# Side-chain recognition between a nanobody and a TetR-family regulator

The target was a TetR-family transcriptional regulator from Junduvirus, possibly a single domain of the protein.

Target sequence: MTPVSYTNLNKLLLIRDIQDIAKTYINDDRSCRWIWKNKIADVYHIGYVTFMNYISVPSINAKIDEAIAKRESLNTKFKY

Starting nanobody: EVQLVESGGGLVQAGGSLRLSCVASGITDYGHSSAWYRQPPGNERDWVATIGVRGTDYADSVKGRFTVSRDNAKNTLYLQMNSLEPEDTATYYCWDFSRSIWGQGTLVTVSS

Predicted structure:
Amino acid sequence: MTPVSYTNLNKLLLIRDIQDIAKTYINDDRSCRWIWKNKIADVYHIGYVTFMNYISVPSINAKIDEAIAKRESLNTKFKY
Amino acid sequence: EVQLVESGGGLVQAGGSLRLSCVASGITDYGHSSAWYRQPPGNERDWVATIGVRGTDYADSVKGRFTVSRDNAKNTLYLQMNSLEPEDTATYYCWDFSRSIWGQGTLVTVSS
């Protein structure tokens, strides 16, 4: 699996927000298309296929932690 | 512990058909929020089809060729793949949205 770009920390955070929303609303009565249409499309302005792919990204917290660590490593090089 | 196991993959000629299965253990009501994804070699995992209580949904690239279905008595999700093309070559995964779990995948290779 090709990892998401580390220069896109904001995109990783967006994906996590969308995953958390999807987990909150999933149940026997609501389809993934219902969640996208009613909770995602108007707020995040993404299409349904993009939504379905974002909720499938594995290990999102680890990816975020890695992106943060990489950013902090670069900043440390230029401090003092 | 919930476990998903895919099977039914293999080598098939273009134009051929395969039926994939995903058997769930430890789930009492399989298929409520379940999907198939596929990962082509060297590419990201891509959504294929979803089945839930309110029906089925398909990616445009497979609509009319693939059919998702389920057998709740067997805790099994199916993906019938017809008119296969080389671009359908991928490892196919099932996904349980409510528990956020993946199967280990089954490889489908479509040769020209």
């Amino acid at each position: 699996m090709t990892p998401v770009s580390y220069t896109n920390l904001n995109k990783l955070l967006l994906i996590r927000d969308i995953q958390d929303i999807a987990k909150t609303y999933i149940n026997d009565d609501r389809s993934c298309r219902w969640i996208w249409k009613n909770k995602i499309a108007d707020v995040y302005h993404i299409g349904y296929v993009t939504f379905m792919n974002y909720i499938s990204v594995p290990s999102i917290n680890a990816k975020i932690d890695e992106a943060i660590a990489k950013r902090e490593s670069l900043n440390t090089k230029f401090k003092y | 512990e919930v476990q998903l196991v895919e099977s039914g993959g293999g080598l098939v000629q273009a134009g051929g058909s395969l039926r994939l299965s995903c058997v769930a253990s430890g789930i009492t009501d399989y298929g409520h929020s379940s999907a198939w994804y596929r990962q082509p070699p060297g590419n990201e995992r891509d959504w294929v089809a979803t089945i839930g209580v309110r029906g089925t949904d398909y990616a445009d690239s497979v609509k009319g060729r693939f059919t998702v279905s389920r057998d709740n008595a067997k805790n099994t999700l199916y993906l019938q793949m017809n008119s296969l093309e080389p671009e359908d070559t991928a490892t196919y995964y099932c996904w349980d949205f409510s528990r956020s779990i993946w199967g280990q995948g089954t490889l489908v290779t479509v040769s020209s």

The site combined helical surfaces, including target residues R33, Y48, M52 and S56, with a loop running from I26 to S31. Numbering is sequential along each chain and follows no antibody scheme. All structures and outcomes were computed, and none was confirmed by experiment.

## 1. D to S at position 57

Following D to S at position 57, the target was predicted to be bound worse than by the running best, then the starting nanobody. In CDR2, binder D57 had formed a salt bridge with target R33, which neutral serine could not reproduce. The variant could not be placed reliably.

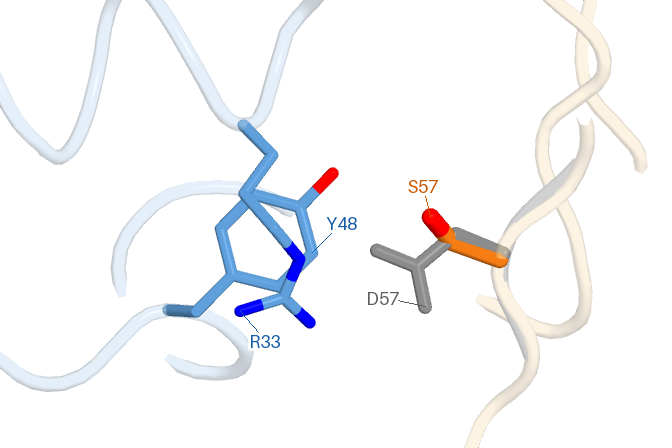
D to S at position 57, laid onto the earlier pose near target R33 and Y48, with the old side chain gray, the new one orange and target residues blue. Dashes in these pictures mark polar contacts in a single prediction; the text goes by what most predictions agree on, which may be fewer bonds.

## 2. D to R at position 57

D to R at position 57 lowered the predicted affinity. Again no dependable pose emerged. Arginine removed the partner of target R33 and may also have repelled it.

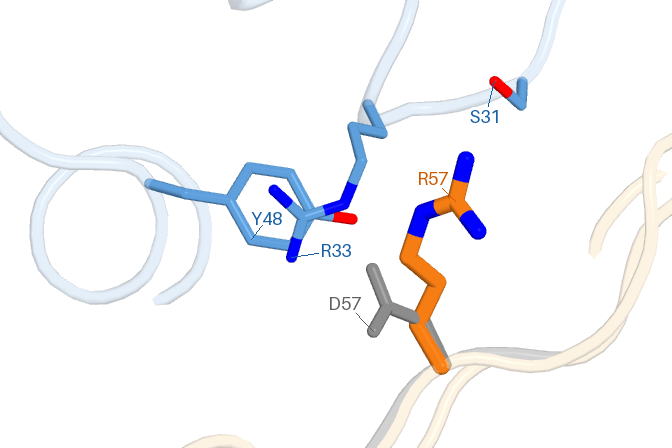
D to R at position 57, laid onto the earlier pose near target S31, R33 and Y48.

## 3. S to N at position 33

Following S to N at position 33, the binder was expected to hold the target more tightly, and it became the running best. In CDR1, serine had rested against target I26. Asparagine kept that contact and hydrogen-bonded to the backbone of target R30, suggesting that its longer amide reached the loop better. Elsewhere, binder Y37 gained a hydrogen bond to target S56, and binder D57 settled against target Y48.

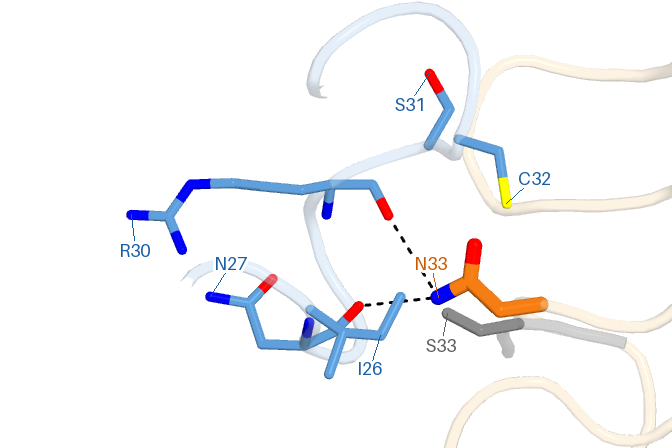
S to N at position 33, with target I26, R30 and C32.

## 4. W to Y at position 95

With W to Y at position 95, the binder was predicted to underperform the running best. The CDR3 tryptophan had lain against target I55 and S56, whereas the smaller tyrosine only grazed I55. Binder F97 shifted from target A22 toward M52, and binder Y37 lost its hydrogen bond to S56.

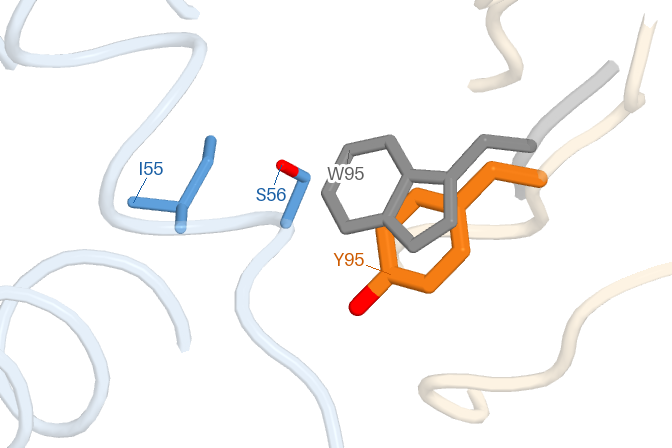
W to Y at position 95, with target I55 and S56.

## 5. D to T at position 57

The variant with D to T at position 57 engaged the target far less strongly than the running best in the prediction. Aspartate had touched target R33 and Y48 and paired with the arginine's charge. Threonine, uncharged and branched, yielded no credible pose.

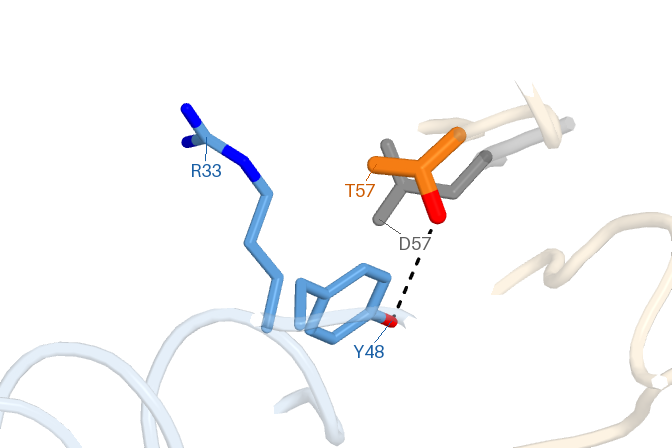
D to T at position 57, with target R33 and Y48.

## 6. V to Q at position 53

V to Q at position 53 moved predicted binding in no clear direction, and valine stayed. This CDR2 residue had contacted target D28 and D29. Glutamine touched only D28, and binder Y37 lost its hydrogen bond to target S56. A neutral amide apparently offered no net advantage beside these acids.

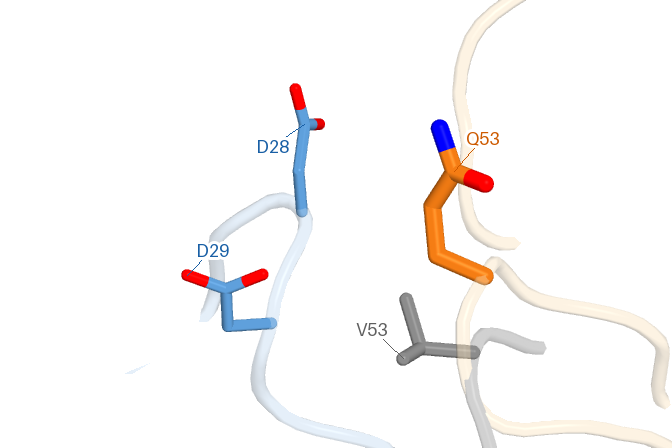
V to Q at position 53, with target D28 and D29.

## 7. R to K at position 54

Following R to K at position 54, the target was predicted to be bound about as well as by the running best, which was retained. The CDR2 arginine had leaned on target S31, while lysine leaned on D29. Keeping a long, positive side chain near the acidic loop may have made the exchange tolerable.

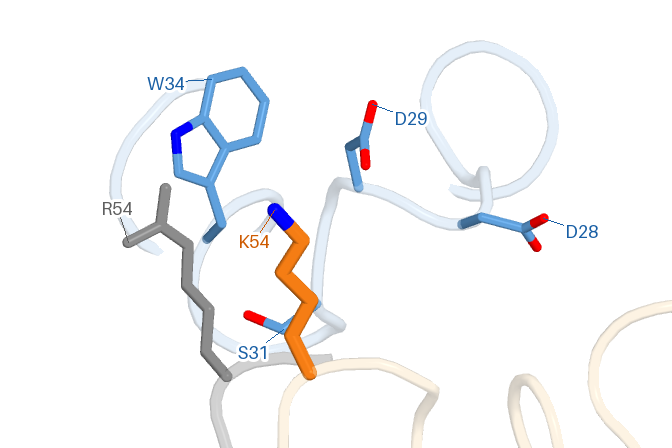
R to K at position 54, with target D28, D29 and S31.

## 8. W to H at position 95

W to H at position 95 reduced the computed affinity. Histidine made no lasting contact in place of tryptophan's packing on target I55 and S56. As with tyrosine, binder F97 moved from target A22 toward M52, and the bond from binder Y37 to S56 disappeared. Both smaller rings seemed unable to fill the indole's space.

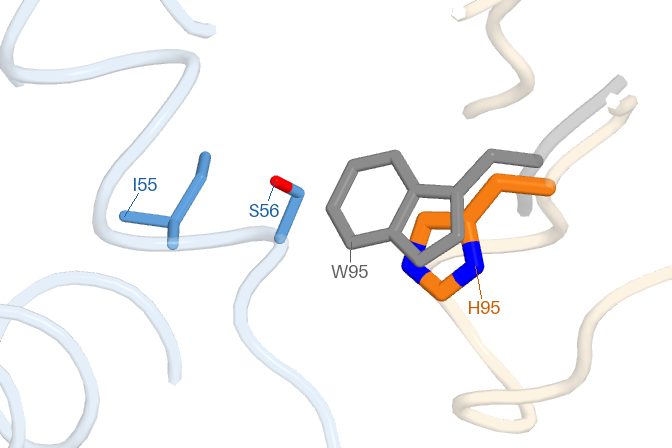
W to H at position 95, with target I55 and S56.

## 9. D to S at position 57

Following D to S at position 57, now alongside N33, the binder was expected to hold the target less tightly. This time a pose was obtained, but serine merely brushed target R33 and Y48. Aspartate's close packing and salt bridge were both gone, which plausibly explained the decline.

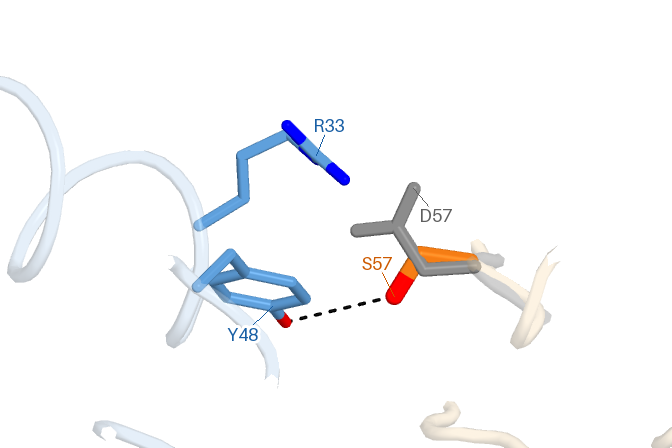
D to S at position 57, with target R33 and Y48.

## 10. T to V at position 50

With T to V at position 50, the binder was predicted to outbind the running best, and took its place. The CDR2 threonine had only skimmed target Y48 and M52, whereas valine packed against M52. Exchanging a hydroxyl for a methyl group probably suited the nonpolar methionine. Binder R54 also gained a hydrogen bond to the backbone of target D29.

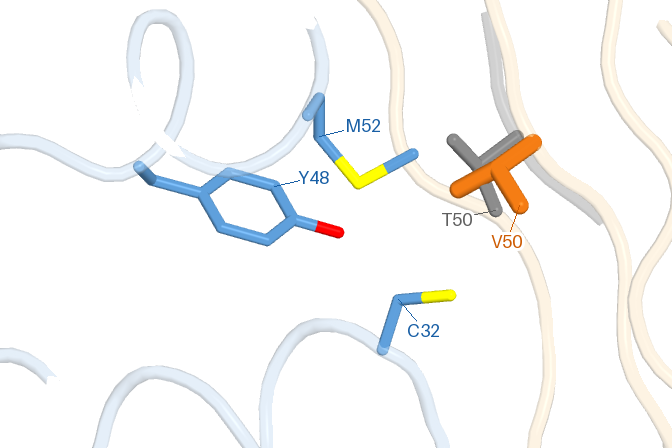
T to V at position 50, with target C32, Y48 and M52.

## 11. S to A at position 100

The variant with S to A at position 100 engaged the target less strongly than the running best in the model. The CDR3 serine had just reached target K23. Alanine made no persistent contact, while binder W102 gained packing on target P58. These small differences did not explain the result.

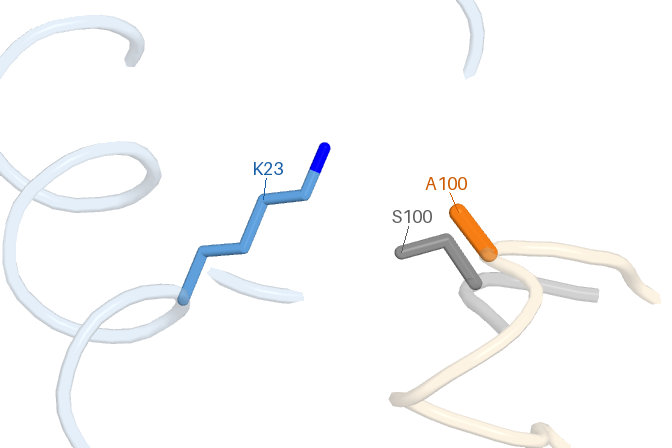
S to A at position 100, with target K23.

## 12. R to I at position 54

R to I at position 54 sent predicted binding sharply downward. In the running best, arginine held target D29 through a salt bridge and a hydrogen bond to its backbone. Isoleucine's side chain could supply neither, and no trustworthy pose was found. Since lysine had been tolerated, positive charge or polar reach probably mattered here.

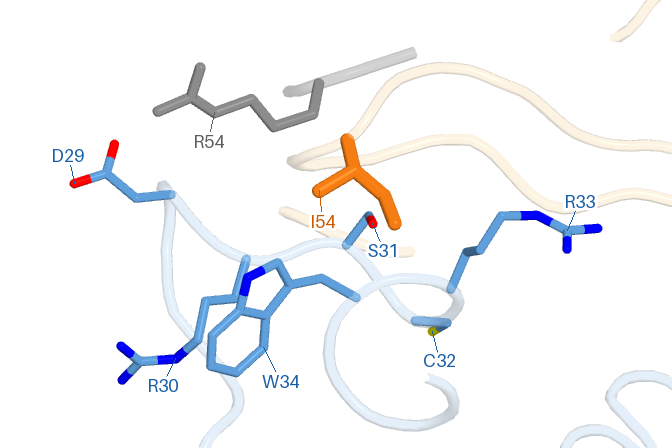
R to I at position 54, laid onto the earlier pose near target D29, S31 and R33.

## 13. V to K at position 53

Following V to K at position 53, the target was predicted to be bound better than by the running best, so the replacement was kept. Valine had by then scarcely touched target D28. Lysine lay against D29 and formed a salt bridge with it. Glutamine had brought no gain, pointing to charge as the likely benefit. In CDR1, H32 gained contact with target N27, while N33 lost contact with target I26.

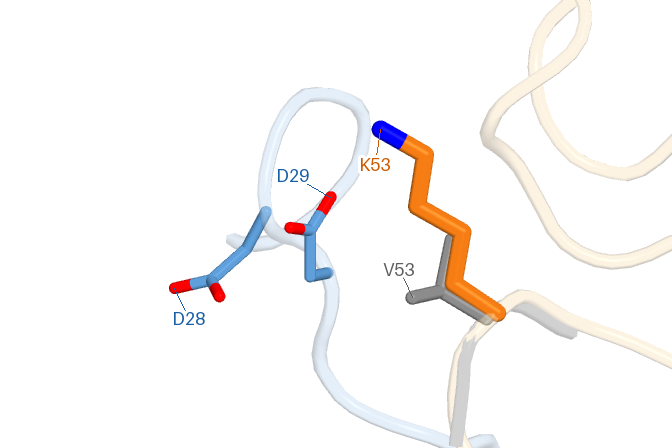
V to K at position 53, with target D28 and D29.

## 14. G to D at position 52

G to D at position 52 weakened the predicted affinity. The CDR2 glycine had no consistent contact, and aspartate added packing on target S31. That contact did not account for the loss. Possibly the negative charge sat poorly near the acidic loop, or CDR2 needed glycine's flexibility.

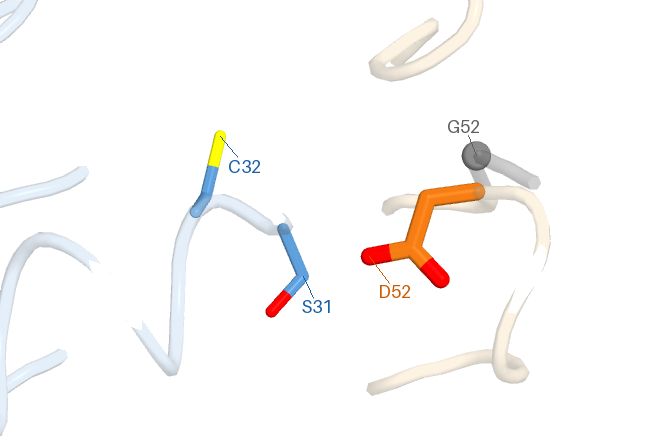
G to D at position 52, with target S31 and C32.

## 15. F to S at position 97

Following F to S at position 97, the binder was expected to grip the target less tightly. The CDR3 phenylalanine had packed against target A22 and I35. Serine touched I26 instead, and binder Y37 lost its hydrogen bond to target S56. The small polar side chain probably left the hydrophobic patch poorly covered.

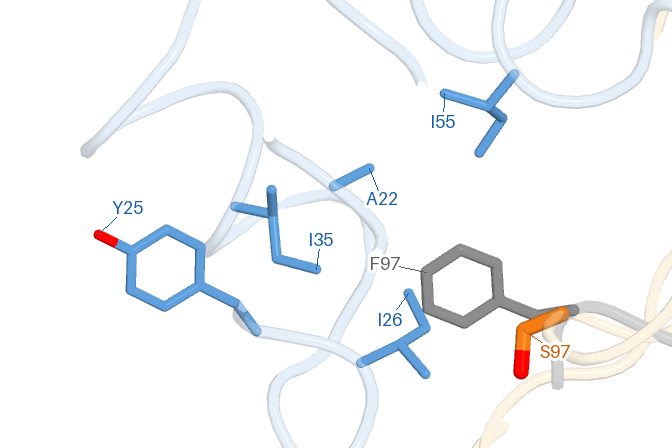
F to S at position 97, with target A22, I26 and I35.

## 16. D to W at position 57

With D to W at position 57, the binder was predicted to fall far short of the running best. Aspartate had packed against target R33 and Y48, forming a salt bridge with the former and a hydrogen bond with the latter. Bulky, neutral tryptophan gave no convincing pose. Small, large and positive substitutes had all fared worse, implicating the lost carboxylate.

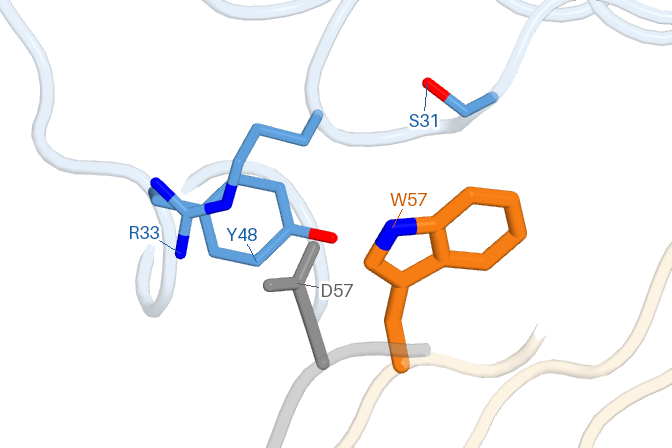
D to W at position 57, with target S31, R33 and Y48.

## What the target asked of a binder

The best design carried S to N at position 33, T to V at position 50 and V to K at position 53. It was predicted to bind far better than the start, with moderate confidence in the modelled interface.

Final nanobody: EVQLVESGGGLVQAGGSLRLSCVASGITDYGHNSAWYRQPPGNERDWVAVIGKRGTDYADSVKGRFTVSRDNAKNTLYLQMNSLEPEDTATYYCWDFSRSIWGQGTLVTVSS

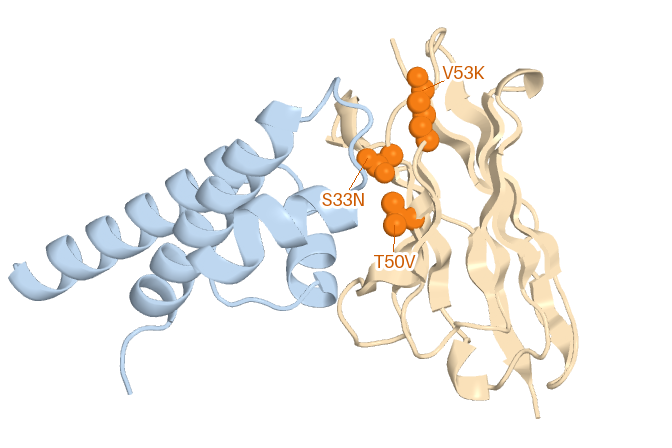
The final complex, with the target pale blue, the binder pale orange and side chains that differed from the start as orange spheres.

The predictions favored matched charges in CDR2: aspartate at binder position 57 facing target R33, and lysine at 53 facing target D29. Arginine or lysine suited position 54, although R54 made no steady contact in the final model. Asparagine at 33 supplied a hydrogen bond to the target's loop backbone.

They also favored nonpolar coverage, with binder V50 on target M52, W95 on I55 and S56, and F97 on A22 and I35. The framework residues Y37, D46, W47 and W102, never varied, contacted the target helix spanning Y48 to S56.

The predictions argued against removing the acid at binder position 57, shrinking the aromatics at 95 or 97, and placing isoleucine at 54. For less evident reasons, they also preferred glycine to aspartate at 52 and serine to alanine at 100.